Client: My target is a DUF1806 family protein from Staphylococcaceae, and my binder is a nanobody.

The target sequence: MGLKRIDEAEVQRLLDAHKNEPVYLYAEVTSGVYASHNDDTKFNAGTFVRNVQITYTEGTLKGGGNFEYRVGLKLDNDGWVYVTGLSHYTVEDGVFILHGIDHDGKLAAALEISREKLKK

The starting nanobody: QVQLQESGGGLVQPGGSLRLSCAASGSITRNNIMGWYRQTPGNQRELVATILYDGGPDYADSLKGRFTISRENAENTVYLQMNSLKPEDTAIYYCKYFEVSRGFRESDYWGQGTQVTVSS

Predicted complex (target, then binder):
């Protein structure tokens, strides 16, 4: 599958297909989605999660209309994972991936869900 | 590595049409967005249009349906059909190849540009 704009029904289906079983989570978001990692005048703080095993009981896609989708994962331990700023999705090597890509073609967010450990 | 070669620019009268082409070669994936940007002297490059590998064009609002982007994946080539050209469309038109992959990875590549001149 190639990179696609978020299709609400298909992404919701993919979220539901991974619920109630252990999965590995990768997530990365840069601080100030509008600021690039390439801005020489500042170092942007970000959040990085890799190969954290979770089980979620609900996965929900919300938003739309202007590339502002968000995903909430309700974990089986009453925890939550939220990632915002999502616009595109794909499946790459069996990994379900949501990307946040702005109009200028800059990658600002990713949420990746895999049944196997993510190797990179 | 991806290399881009633009063609199809030139001199045209107001009201005329041109078709720009951008051929991509090298390590092409399905997780790309290709597009066209334009630049006049003293100004930043501005978005004209983008297109996903499987279609789904997106346009700058200011172009009001005069331009159409399309792609031919068998040849990794993207086209910009420009109709009803006006003197303000005079610019260097650049092709861009933007690609994302898992693990929060991105890359972009730019062509050398092709001059479009609309003059009376």
């Amino acid at each position: 599958m190639g990179l696609k704009r978020i299709d609400e029904a298909e992404v919701q289906r993919l979220l539901d297909a991974h619920k109630n079983e252990p999965v590995y989570l990768y997530a990365e978001v840069t601080s100030g989605v509008y600021a690039s990692h390439n801005d020489d005048t500042k170092f942007n703080a970000g959040t990085f999660v890799r190969n954290v095993q979770i089980t979620y009981t609900e996965g929900t896609l919300k938003g739309g209309g202007n590339f502002e989708y968000r995903v909430g994962l309700k974990l089986d331990n009453d925890g939550w994972v939220y990632v915002t700023g999502l616009s595109h999705y794909t499946v790459e090597d069996g990994v379900f991936i949501l990307h946040g890509i702005d109009h200028d073609g800059k990658l600002a967010a990713a949420l990746e869900i895999s049944r196997e450990k993510l190797k990179k | 590595q991806v290399q881009l070669q633009e063609s199809g620019g030139g001199l045209v009268q107001p009201g005329g049409s041109l078709r720009l082409s951008c051929a991509a070669s090298g390590s092409i994936t399905r997780n790309n967005i290709m597009g066209w940007y334009r630049q006049t002297p003293g100004n930043q490059r501005e978005l004209v249009a983008t297109i996903l590998y499987d279609g789904g064009p997106d346009y700058a609002d200011s172009l009001k349906g005069r331009f159409t982007i399309s792609r031919e994946n068998a040849e990794n080539t993207v086209y910009l059909q420009m109709n009803s050209l006006k003197p303000e469309d005079t610019a260097i038109y650049y092709c861009k190849y933007f690609e994302v992959s898992r693990g929060f990875r991105e890359s972009d590549y730019w062509g050398q540009g092709t001059q479009v001149t609309v003059s009376s």

Where is the site?

Consultant: It spans target strands carrying Y26, T90, E92 and I101, and loop residues including L3, R5 and L107. Numbering is sequential along each chain, without an antibody scheme. All structures and outcomes here are computed predictions, with nothing measured. Each design is compared with its parent, the best one so far.

Client: How would you tag E106G in CDR3: better, worse or tie?

Consultant: Worse, by prediction. The glutamate lies against target L107 and hydrogen-bonds to its backbone. Glycine offers no side chain for either contact, and the nanobody cannot be placed reliably.

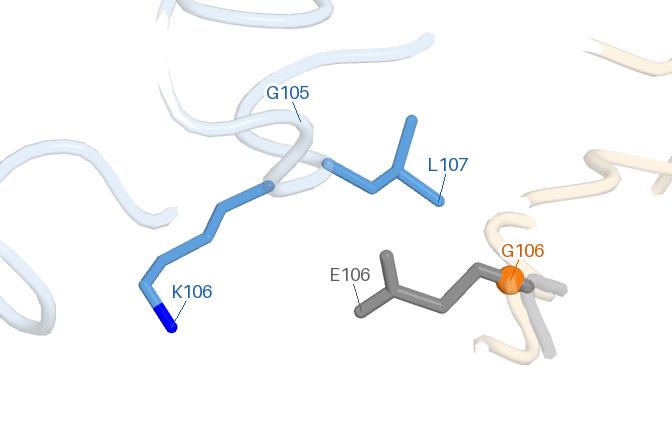
E106G, with the old side chain in gray, the new residue in orange and target G105, K106 and L107 in blue. Dashes in these pictures mark polar contacts in a single prediction; a bond that most other predictions lack is treated as absent in the text.

Client: How does N32Q in CDR1 fare against the parent?

Consultant: It is predicted to fare better and is carried forward. The asparagine has no consistent target contact, while the longer glutamine grazes target L3. Binder N31 also gains packing against target T90, so the benefit may be indirect.

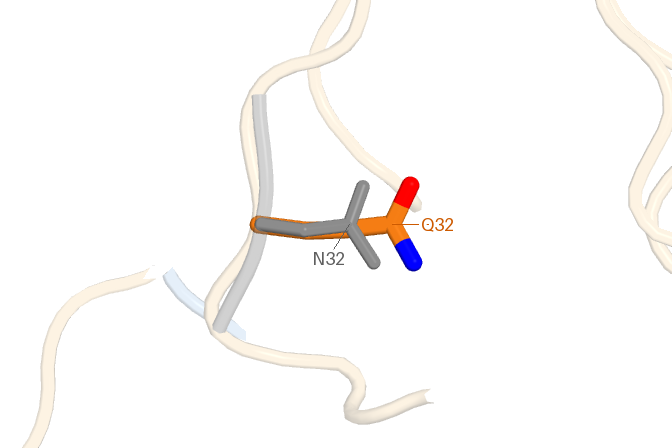
N32Q, with no target residue close enough to draw.

Client: What would you anticipate from N31Q next door?

Consultant: A large predicted decline. The asparagine nestles against target L3 and T90, hydrogen-bonding to T90 and the L3 backbone. With glutamine, no dependable complex emerges. The amide is the same, so its extra reach probably spoils the geometry.

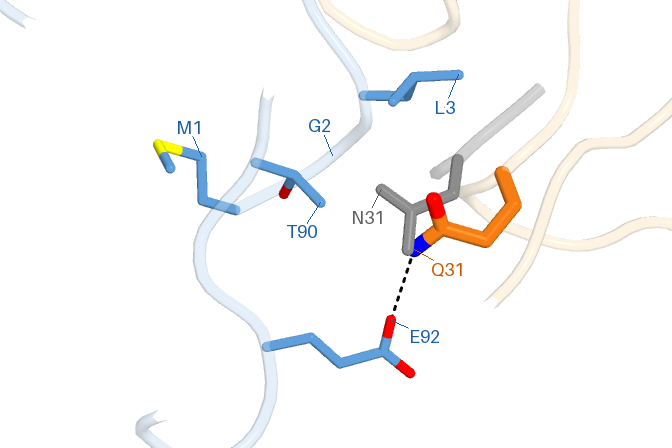
N31Q beside target L3, T90 and E92.

Client: Does I33S push affinity up or down?

Consultant: Sharply down, in the prediction. This CDR1 isoleucine rests against target L3, H88 and I101. Small, polar serine probably cannot cover that largely hydrophobic patch, and the nanobody's placement becomes uncertain.

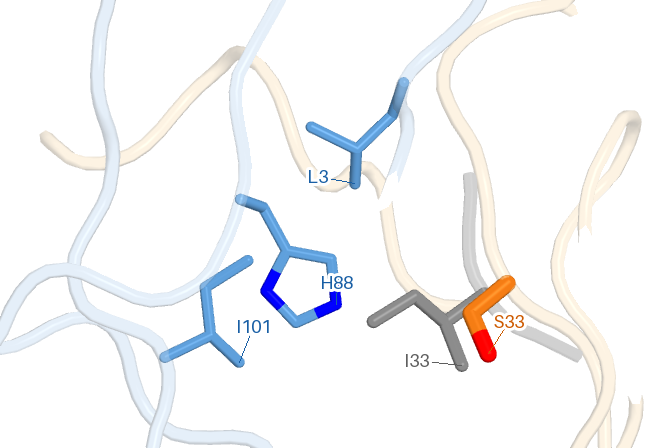
I33S laid onto the parent's pose, with target L3, H88 and I101.

Client: Is E106Y better, worse or a tie?

Consultant: Better, as computed, making N32Q/E106Y the parent. Tyrosine gives up the hydrogen bond to the target L107 backbone but still leans on that leucine, which may suit a broad ring. The gain comes despite binder F98 losing target G105 and binder V100 losing target I101.

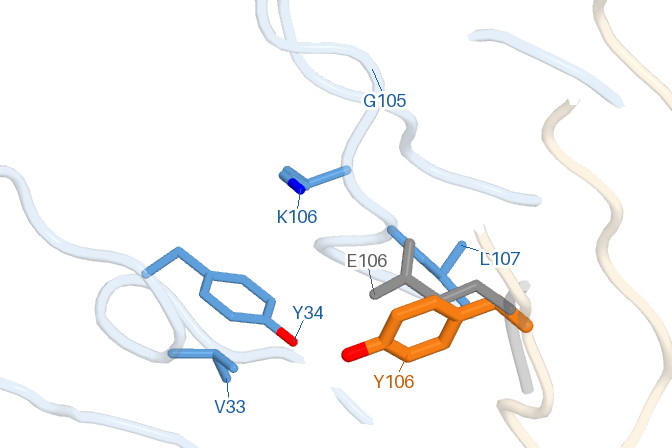
E106Y near target V33, Y34 and L107.

Client: How does F104W fare?

Consultant: About equally, by prediction, so phenylalanine stays. Both rings at this CDR3 position cover target E28, T30 and L107 through A110. Tryptophan loses target Y26, as does the backbone of binder G103, while binder N31 gains packing on target L3. The patch seems to accept either aromatic.

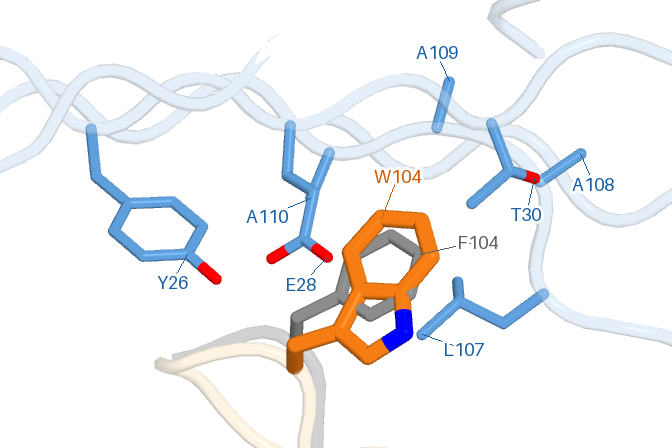
F104W among target Y26, E28, T30 and L107 through A110.

Client: What should I expect from L52F in CDR2?

Consultant: A steep decline in modelled binding. Leucine fits against target L3, K4 and R5, whereas phenylalanine yields no trustworthy arrangement. The rigid ring may be too bulky there.

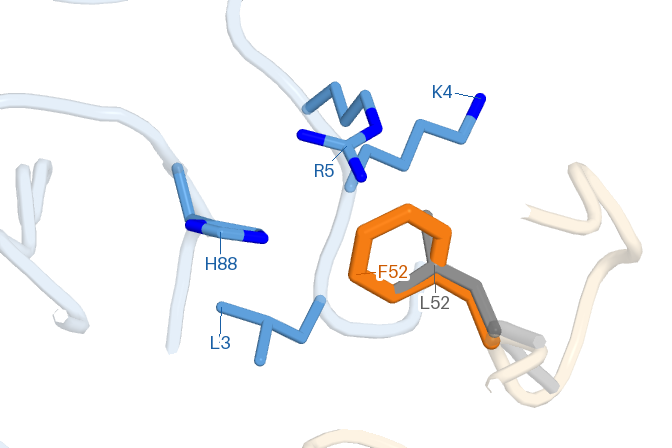
L52F beside target L3, K4, R5 and H88.

Client: Which way does Y106L move affinity?

Consultant: Far down, the prediction says. Leucine still contacts target L107, but binder V100 loses that residue, and binder R102 loses its backbone hydrogen bond to target E92. Added CDR3 packing on target I97, I101 and G105 does not compensate. Since glutamate serves tolerably here, the way the side chain seats the loop may matter more than hydrophobicity.

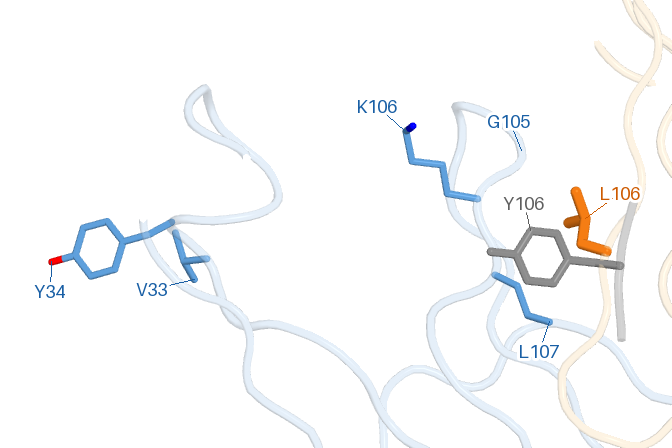
Y106L near target V33, Y34 and L107.

Client: Better, worse or tie for G56N in CDR2?

Consultant: Better in the model, so the parent becomes N32Q/G56N/E106Y. Glycine's backbone hydrogen bond to target R5 gives way to a glancing contact, while binder L52 gains packing against target H88. A small resettling of CDR2 may explain the gain.

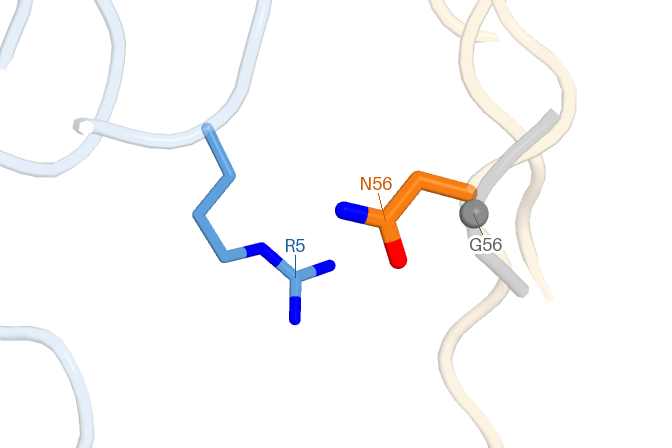
G56N beside target R5.

Client: How does Q32L compare with that parent?

Consultant: It is predicted to fare worse. Leucine only brushes target L3, just as glutamine does, so the contacts do not explain the difference.

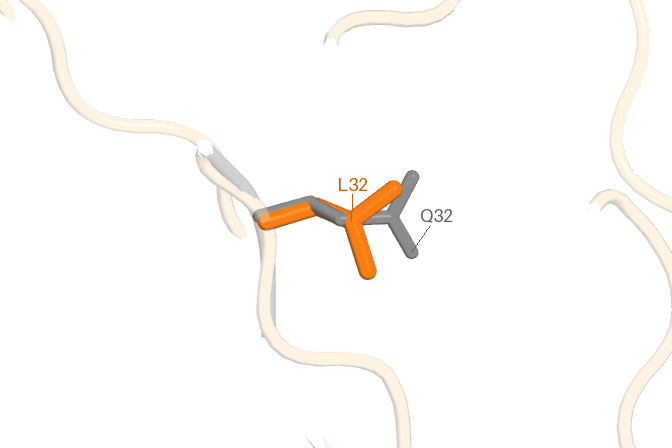
Q32L, with no target residue near enough to show.

Client: What would you expect from reverting with Q32N?

Consultant: A predicted decline, so glutamine stays. The light touch on target L3 disappears, along with the packing of binder N31 on target T90. This mirrors N32Q and suggests that glutamine helps position its neighbour.

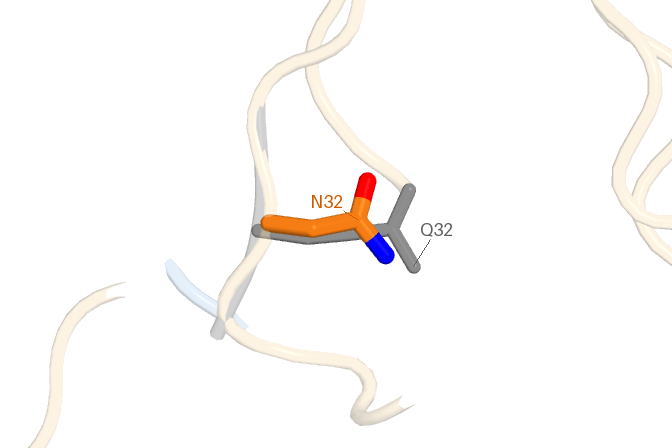
Q32N, with no target residue within drawing range.

Client: Does R30Y in CDR1 raise or lower affinity?

Consultant: It lowers predicted affinity. Either residue makes the same backbone-to-backbone hydrogen bond with target L3, and binder N31 even gains packing on that leucine. The contacts leave this loss unexplained.

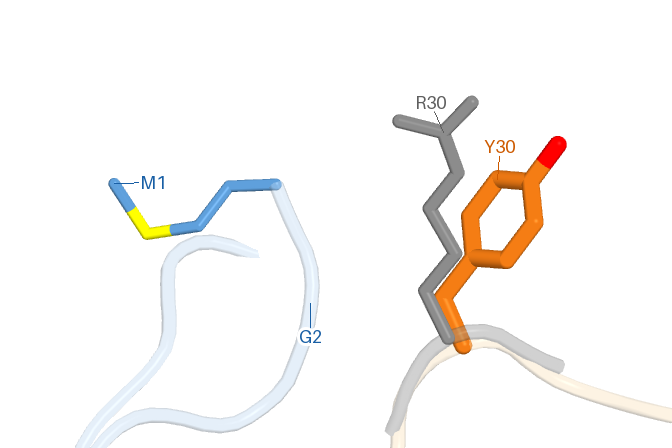
R30Y beside target M1 and G2.

Client: Which tag fits G103D in CDR3?

Consultant: Worse, as modelled. The backbone hydrogen bonds to target Y26 and E112 persist. Aspartate adds a salt bridge to target R50 but also brings negative charge close to target E112, and that repulsion may outweigh the new pairing.

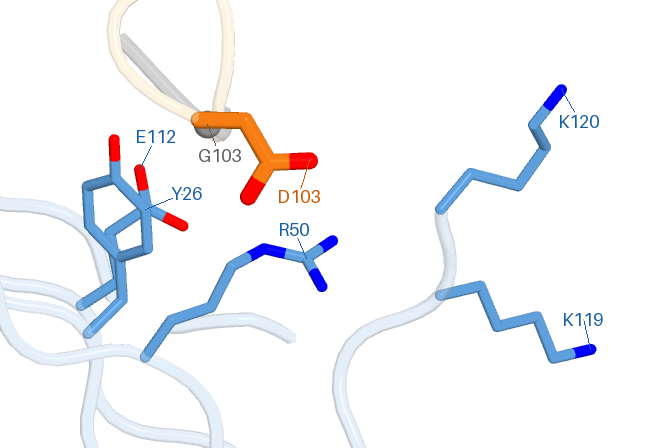
G103D among target Y26, R50 and E112.

Client: How does the D58Y design fare?

Consultant: About equally in the prediction, so the change is not kept. In the parent, this CDR2 aspartate only skims target R5 and H103. Tyrosine settles against target H103, as does binder L47, but binder F104 loses target T30, perhaps offsetting the gain.

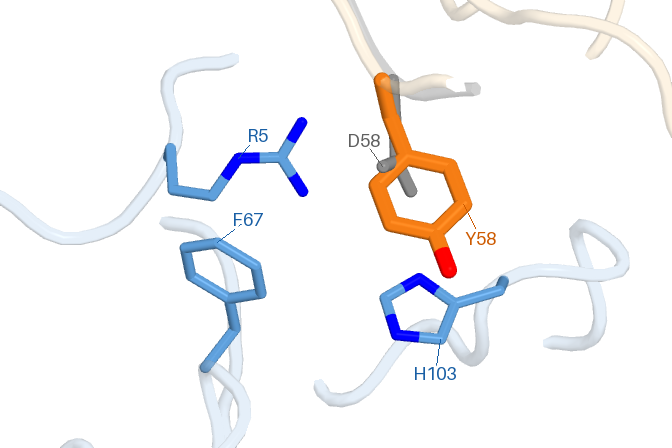
D58Y near target R5, F67 and H103.

Client: What outcome would you anticipate for F98Y in CDR3?

Consultant: A decline in predicted binding. Phenylalanine rests on target I101. Tyrosine instead lies against target G105 and hydrogen-bonds to the backbone there and at target L107. The hydrophobic contact seems worth more than those polar ones.

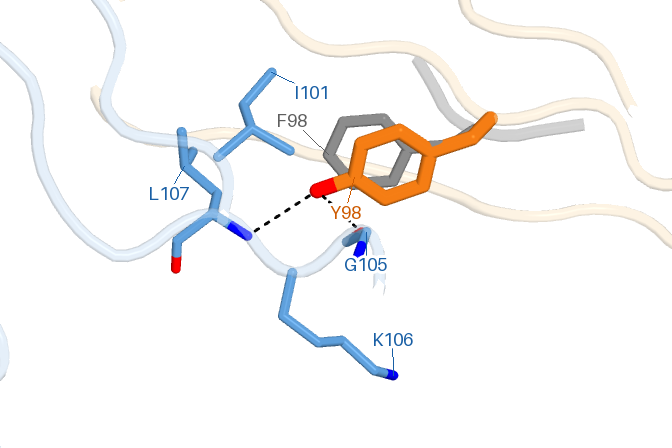
F98Y beside target I101, G105 and L107.

Client: In your opinion, does L52R send affinity up or down?

Consultant: Far down, by prediction. Leucine sits against target K4, R5 and H88 in this parent, and arginine leaves no convincing complex. Both larger replacements fare badly, suggesting limited room, and positive charge beside target K4 and R5 probably adds to the cost.

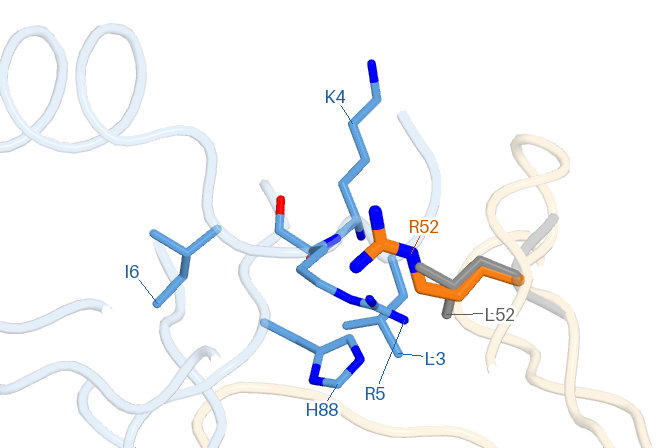
L52R laid onto the parent's pose, with target L3, K4, R5 and H88.

Client: And is V100L in CDR3 better, worse or a tie?

Consultant: Far worse, as computed. Leucine keeps valine's contacts with target L3, H99 and L107 and adds target I101. Meanwhile, binder N31 trades packing on target T90 for a hydrogen bond to target E92. The extra bulk may displace CDR1, though the contacts hardly explain so large a drop.

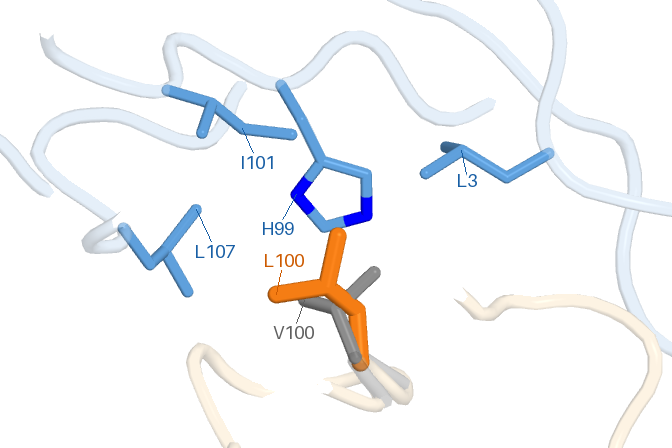
V100L among target L3, H99, I101 and L107.

Client: Which design is best overall?

Consultant: N32Q/G56N/E106Y, which is predicted to be far better than the start and has a confidently modelled interface.

Its sequence: QVQLQESGGGLVQPGGSLRLSCAASGSITRNQIMGWYRQTPGNQRELVATILYDGNPDYADSLKGRFTISRENAENTVYLQMNSLKPEDTAIYYCKYFEVSRGFRYSDYWGQGTQVTVSS

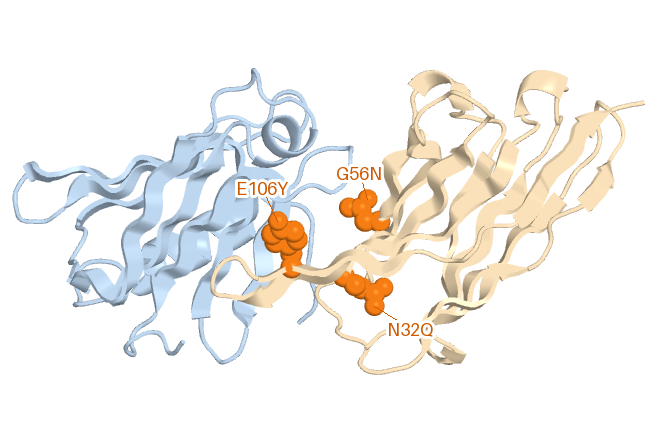
The whole final complex, with the target pale blue, the binder pale orange and the side chains that differ from the start as orange spheres.

Client: What does this target want from a binder?

Consultant: The predictions favor closely sized side chains at the core. Binder N31 supplies a short amide for target L3 and T90. Binder I33, F98 and V100 give hydrophobic cover to the patch formed by target L3, H99, I101 and L107, while binder L52 fits against target K4, R5 and H88.

They also favor an aromatic at binder position 104, either phenylalanine or tryptophan, and tyrosine at 106 against target L107. At the binder's edges, Q32 and N56 are preferred, possibly for how they seat their neighbours, and position 58 accepts aspartate or tyrosine. Binder R30, R102 and G103 contribute backbone hydrogen bonds, and binder K96 bonds to the backbone of target D104, although no design varies K96 or R102.

In the binder, the predictions argue against enlarging positions 31, 52 or 100, putting serine at 33, glycine or leucine at 106, or tyrosine at 30 or 98, and placing an acid at 103 near target E112. They favor preserving the existing fit over simply adding contacts.